The starting design is a 78-residue minibinder that lays two helices against a baseplate J/gp47 family protein from Clostridioides. Nothing here was measured in a lab: the structures are predicted, and each effect is judged from the computed interface.

Target: MQNYKDEVNKIQDVGGVKVYPVWDGGGTVKLVIINSNFKVPSEDLVNLVQEEIDPIGHQGQGLGLAPIGHRVTVEGVTSTTINISAEITYKNGYTWENIKSIAEEAIDDYLNELNMSWEDEENLIVRISQIETRLLSIDGVLDIVNTMINEVKSNLTIDSNSTVVRGEVVG

Starting design: SEEEERREMIREARREIRKNYRESRKEYKKAMNGYEEQYDNGDIDREEFRKLTKKEYKEYKKIYRAMVREYKELKKLL

A model of the two together, with the target as the first chain:
Amino acid sequence: MQNYKDEVNKIQDVGGVKVYPVWDGGGTVKLVIINSNFKVPSEDLVNLVQEEIDPIGHQGQGLGLAPIGHRVTVEGVTSTTINISAEITYKNGYTWENIKSIAEEAIDDYLNELNMSWEDEENLIVRISQIETRLLSIDGVLDIVNTMINEVKSNLTIDSNSTVVRGEVVG
Amino acid sequence: SEEEERREMIREARREIRKNYRESRKEYKKAMNGYEEQYDNGDIDREEFRKLTKKEYKEYKKIYRAMVREYKELKKLL
Repeated sequence: MQNYKDEVNKIQDVGGVKVYPVWDGGGTVKLVIINSNFKVPSEDLVNLVQEEIDPIGHQGQGLGLAPIGHRVTVEGVTSTTINISAEITYKNGYTWENIKSIAEEAIDDYLNELNMSWEDEENLIVRISQIETRLLSIDGVLDIVNTMINEVKSNLTIDSNSTVVRGEVVG
Repeated sequence: SEEEERREMIREARREIRKNYRESRKEYKKAMNGYEEQYDNGDIDREEFRKLTKKEYKEYKKIYRAMVREYKELKKLL
């Protein structure tokens, strides 16, 4: 069977896969996987998928799910740390200190949403407008300006084979 | 076996929840992109843009959190 996406997604603890045909010349395929929690997979999971698809030492022999003549390499996604800063105007009685954990949760939710769609997107894009909408929806937040992602005031395009994880959030 | 059949039924349920999430997310993105375009074109101002996007996000957040919760609960049964 040539449909690696369907076959790999049947494997327990796999949450998604990207397929790169003709990766290293004819007959080669790279598979990049994310785990079922939409995070970087363990080395054990990567090895298990490799053995199911095209066992190391016997690649191209049809001993796994890959057909004869295909040499398949399985890798896990990497992660990119997302640091957020913004200038927040608060309602009277609210400060960053009492908002911080709620803001961190909102950012975590957003990044998890992106990772759940990683398989479906060529590149994840972390968007200023999404961050601002979510922070503005927190009780006690009146306004937000000068939002930065990893110290840049623009949307951040993520490498095709990377997920996103929350770093620091400063408001 | 009955146990393996049970686990496969749970995996299928989780795949269906994720499919429904993808559809909800697609609709949310379409709405948000539409508002952003209207704002960029000058059809709505910043205040109206923020009002529309906050309302859209509030409804989507309920759906997203309910779907994530069910997805996680089913994983516990595997």

The binder's first helix runs from the target's Q12 past E119, D120 and E121 to Q130 and T133. Its second helix reaches from D143 and L136 across D109 and E113 to S36 and F38. Along the way, arginines and lysines pair with acidic target residues, while several tyrosines pack against the surface. Each mutant is compared with the working design, the best one so far, and substitutions always refer to the binder.

## R11K

R11, early in the first helix, hydrogen bonds to the target's Q12. Under the R11K variant, interaction with the target is predicted to be essentially unaffected, so the working design stays.

Lysine only grazes the target's K10 and Q12. The lost hydrogen bond apparently contributes little.

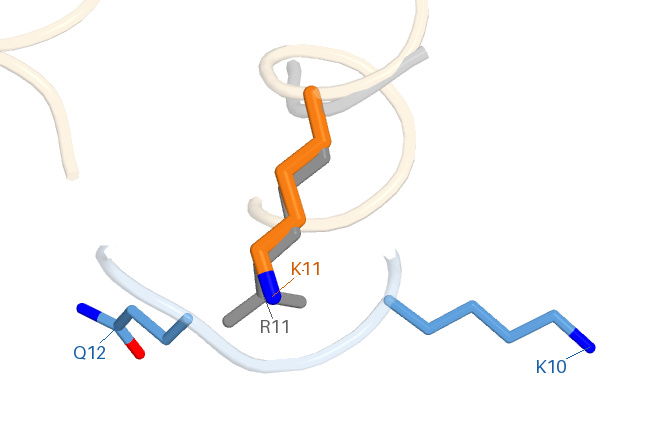
R11K beside target residues K10 and Q12, with the old side chain in gray, the new one in orange and the target's residues in blue. Each close-up shows one of several predicted models, with close polar atoms joined by dashes; the text goes by what most predictions agree on, which may be fewer bonds.

## R50L

R50, in the second helix, forms salt bridges with the target's E132 and D143, hydrogen bonds to the backbone of I144 and packs against L136. Checked in silico, R50L looks like a major downgrade and is dropped.

Leucine keeps only the L136 contact. It probably covers too little surface to repay the lost polar network, even with new polar contacts appearing on the first helix.

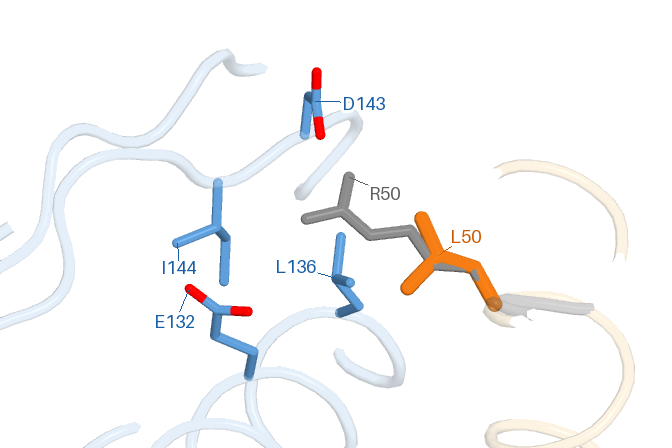
R50L with target residues E132, L136, D143 and I144.

## Y64I

Farther along the second helix, Y64 rests on the target's D109 and E113, hydrogen bonding to N112 and the D109 backbone. The predicted binding outlook for Y64I is negative, and tyrosine stays.

Isoleucine packs against E113 alone, and the binder's K54 loses contact with the target's L136. A short, branched hydrocarbon seems unable to replace the ring's reach and its hydroxyl.

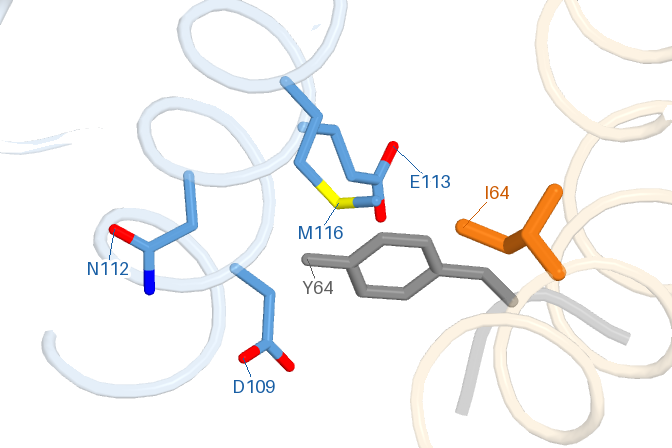
Y64I with target residues D109, N112, E113 and M116.

## Y64S

This substitution replaces the same tyrosine, which spans the target's D109, N112 and E113, with a small polar residue. Given Y64S, the model would expect diminished binding, so it is set aside.

Serine hardly reaches E113. The binder's Y21 and V68 pick up packing on the target's E113 and M116, but a hydroxyl this close to the backbone is probably too far away to restore the hydrogen bonds.

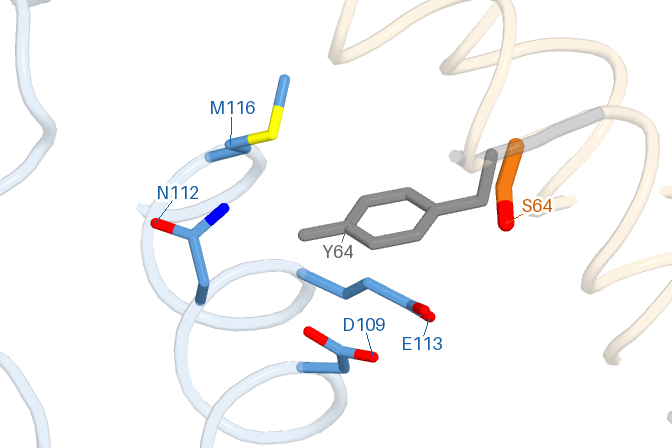
Y64S with target residues D109, N112, E113 and M116.

## Y64H

Here a smaller aromatic ring takes over from the tyrosine that bonds to the target's D109 and N112. Grafting Y64H onto the working design loosens its predicted grip, and Y64 remains.

Histidine packs on E113 but makes neither hydrogen bond. Together, the three replacements suggest that this site needs both a long side chain and a polar tip.

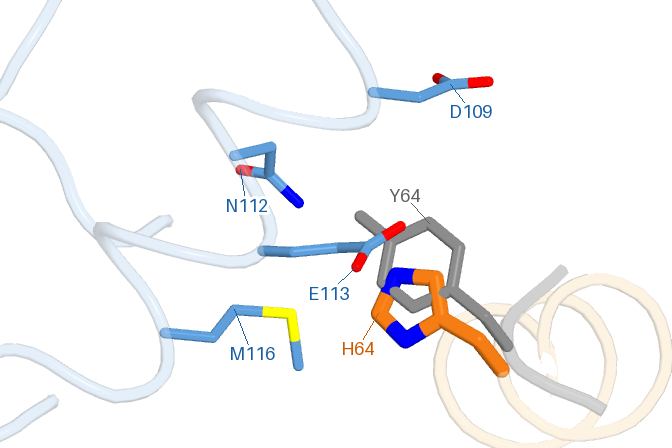
Y64H with target residues D109, N112, E113 and M116.

## R50F

Back at R50, an aromatic ring replaces the arginine that links the target's E132, L136, D143 and I144. Under the R50F variant, interaction with the target is predicted to be favored, and this mutant becomes the working design.

Phenylalanine packs across E132, T133 and L136. Nearby, the binder's T53 gains packing and a hydrogen bond with T133, and F49 meets S129, although M32 loses its packing on T133. Leucine gave up the same salt bridges, so the difference is probably the ring's broad face, which covers more of this target helix.

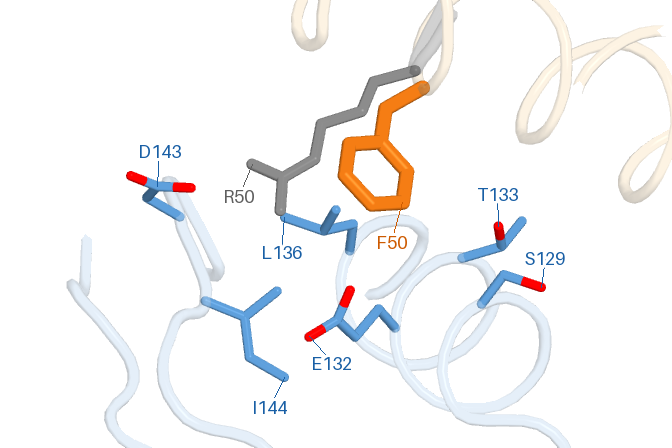
R50F with target residues S129, E132, T133, L136, D143 and I144.

## K54M

One helical turn along, K54 packs against the target's L136. In silico, K54M looks like a wash and is not carried forward.

Methionine makes the same contact. Either flexible chain can apparently supply the packing, with the charge mattering little.

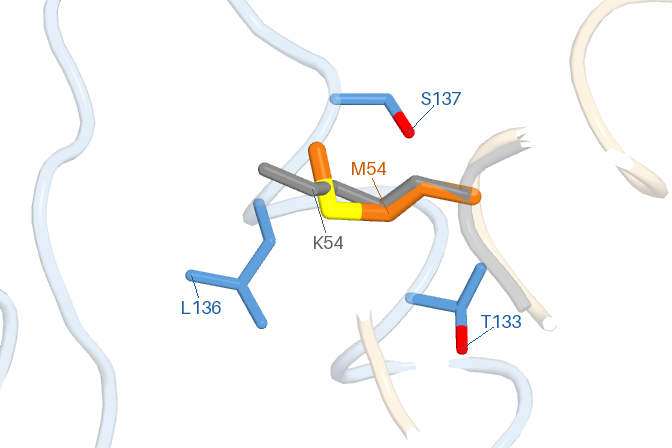
K54M with target residues T133, L136 and S137.

## M32L

In the working design, M32 on the first helix only brushes the target's Q130 and T133. The computed binding outlook for M32L is negative, so methionine stays.

Leucine just grazes Q130, and the binder's Y28 loses its hydrogen bond to that residue. The branched side chain may disturb the local fit, though such faint contacts leave the cause uncertain.

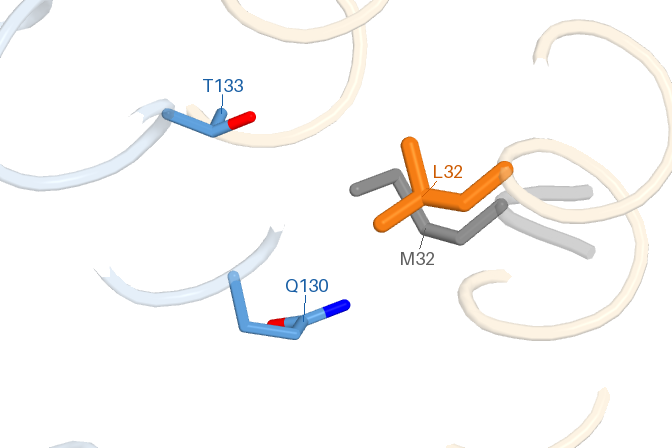
M32L with target residues Q130 and T133.

## Y21F

Y21, midway along the first helix, packs on the target's M116. Given Y21F, the model would expect improved binding, and the substitution joins R50F in the working design.

Phenylalanine contacts both E113 and M116. The binder's R25 also gains packing on E113, while Y64 adds packing on M116 and a hydrogen bond to the E113 backbone. F49 eases away from the target's S129. The old hydroxyl had no hydrogen bond to the target, and removing it plausibly lets this cluster settle closer.

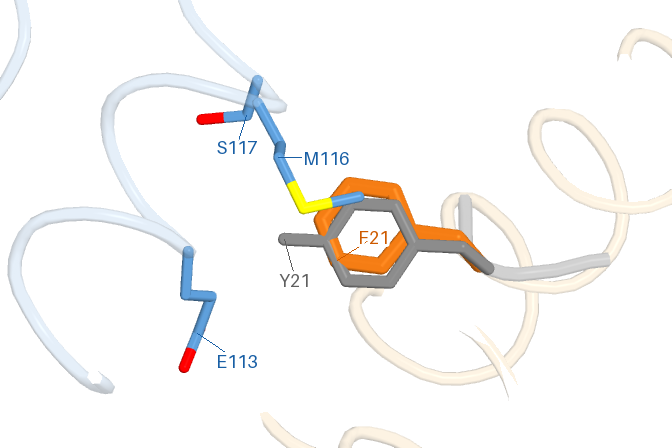
Y21F with target residues E113, M116 and S117.

## Y28H

Y28, on the first helix, both packs against and hydrogen bonds to the target's Q130. Grafting Y28H onto the working design leaves its predicted grip about the same, so tyrosine is retained.

Histidine keeps the hydrogen bond but loses the packing, which suggests that a smaller polar ring is enough here.

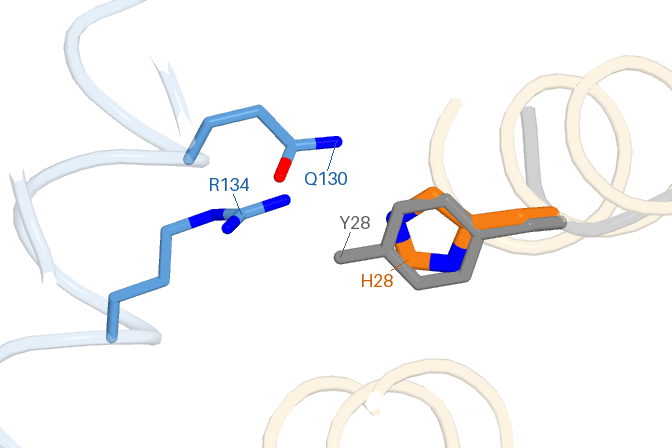
Y28H with target residues Q130 and R134.

## R25H

R25, on the first helix, packs on the target's E113 and S117, forms salt bridges with E113 and E121, and hydrogen bonds to S117. Under the R25H variant, the predicted interaction is largely unaffected, and the working design stands.

Histidine makes only glancing contact with E113 and S117. The binder's R22 also loses the target's D120, while R11 and R15 gain contacts with Q12 and N9. Those gains may offset the losses, or the salt bridges may be worth little because they compete with water.

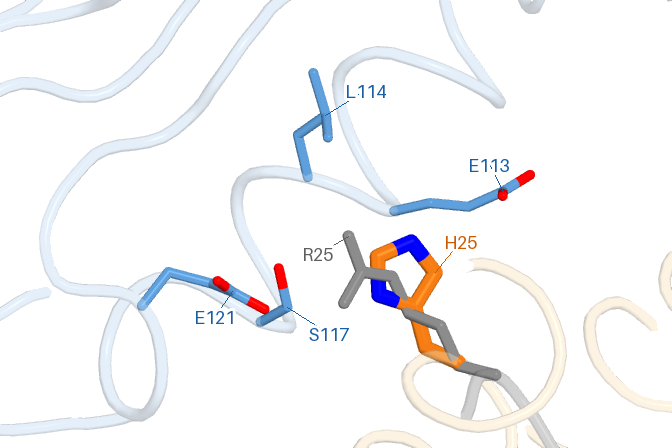
R25H with target residues E113, L114, S117 and E121.

## F49A

F49, in the second helix, now lies at the very edge of contact with the target's S129. Checked in silico, F49A looks like a severe downgrade and is discarded.

Alanine has no lasting contact with the target. The binder's E36 loses a hydrogen bond to S129, and R25 loses its packing on E113 and S117. The ring's own contact cannot explain so large a drop; it may instead brace the binder's helices or position its neighbors.

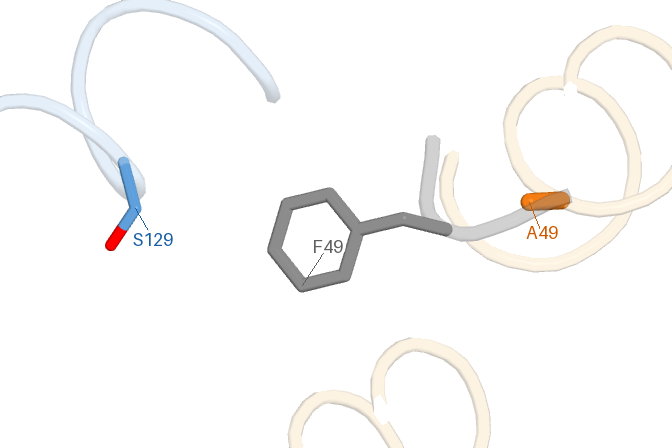
F49A beside target residue S129.

## K75L

Near the end of the second helix, K75 hydrogen bonds to the target's S36 and N37. The predicted binding outlook for K75L is neutral, so lysine stays.

Leucine skims both residues, while the binder's Y71 gains a hydrogen bond to the S36 backbone. The lysine's bonds at this edge appear replaceable.

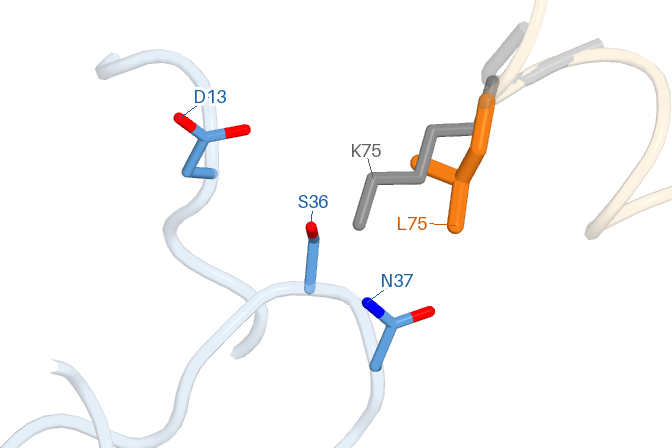
K75L with target residues D13, S36 and N37.

## R25F

R25 still holds its salt bridges to the target's E113 and E121 and its hydrogen bond to S117. Given R25F, the model would expect stronger binding, and the working design becomes Y21F/R25F/R50F.

Phenylalanine packs against E113, L114 and S117. The shifts elsewhere resemble those with histidine: the binder's R11 and R15 gain contacts, R22 loses D120, and Y64 loses its bond to the D109 backbone. The likelier source of the gain is therefore the larger, nonpolar ring, which reaches L114 where neither arginine nor histidine does.

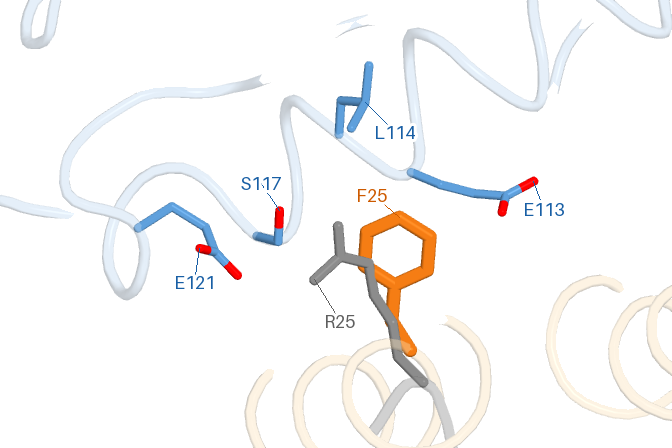
R25F with target residues E113, L114, S117 and E121.

## F25K

F25 lies across the target's E113, L114 and S117, and this substitution returns a positive charge to the position. Grafting F25K onto the working design greatly loosens its predicted grip, so phenylalanine stays.

Lysine packs on E113 and hydrogen bonds to its backbone and to S117, but it misses L114 and forms neither of arginine's salt bridges. The binder's R11 and R15 also lose contacts. The new polar bonds seem a poor exchange for the ring's packing.

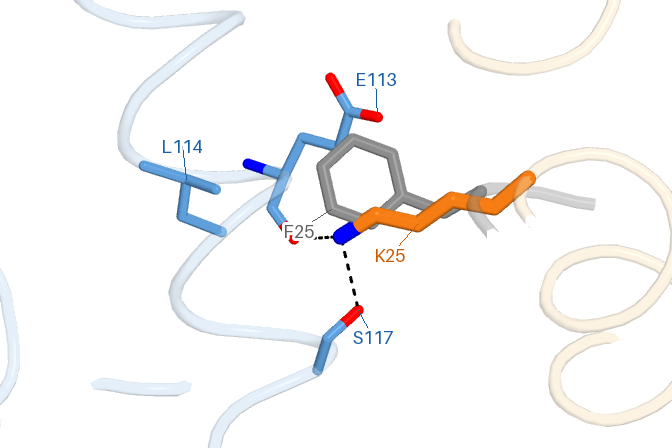
F25K with target residues E113, L114 and S117.

## What this target wants

The best design overall is Y21F/R25F/R50F, with a confidently modelled interface and far better predicted binding than the start.

Final design: SEEEERREMIREARREIRKNFRESFKEYKKAMNGYEEQYDNGDIDREEFFKLTKKEYKEYKKIYRAMVREYKELKKLL

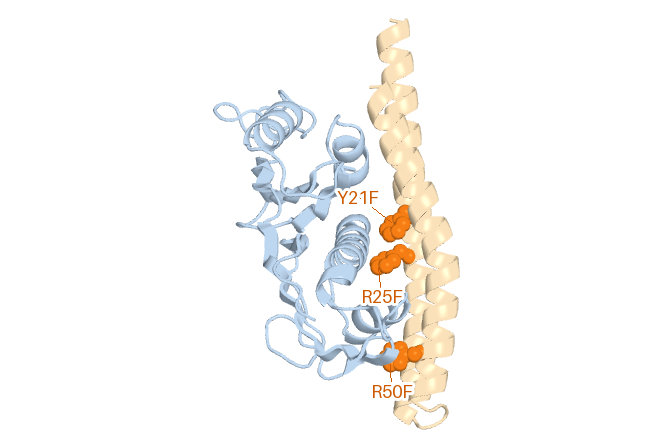
The whole final complex, with the target in pale blue, the binder in pale orange and the side chains that differ from the start as orange spheres.

The predictions favor aromatic packing on two helical patches of the target, despite their many acidic residues. The binder's F21 and F25 cover E113, L114, M116 and S117, while F50 covers E132, T133 and L136. Hydrophobicity alone does not seem enough, since leucine at 50 fares far worse than arginine.

They also favor keeping tyrosine at binder position 64, where it reaches the target's N112, along with F49 and M32, which matter more than their light contacts suggest. Positions 11, 28, 54 and 75 each tolerate the one alternative tried. The changes to avoid, by these predictions, are shorter side chains at 64, alanine at 49, leucine at 32 or 50, and lysine in place of the ring at 25.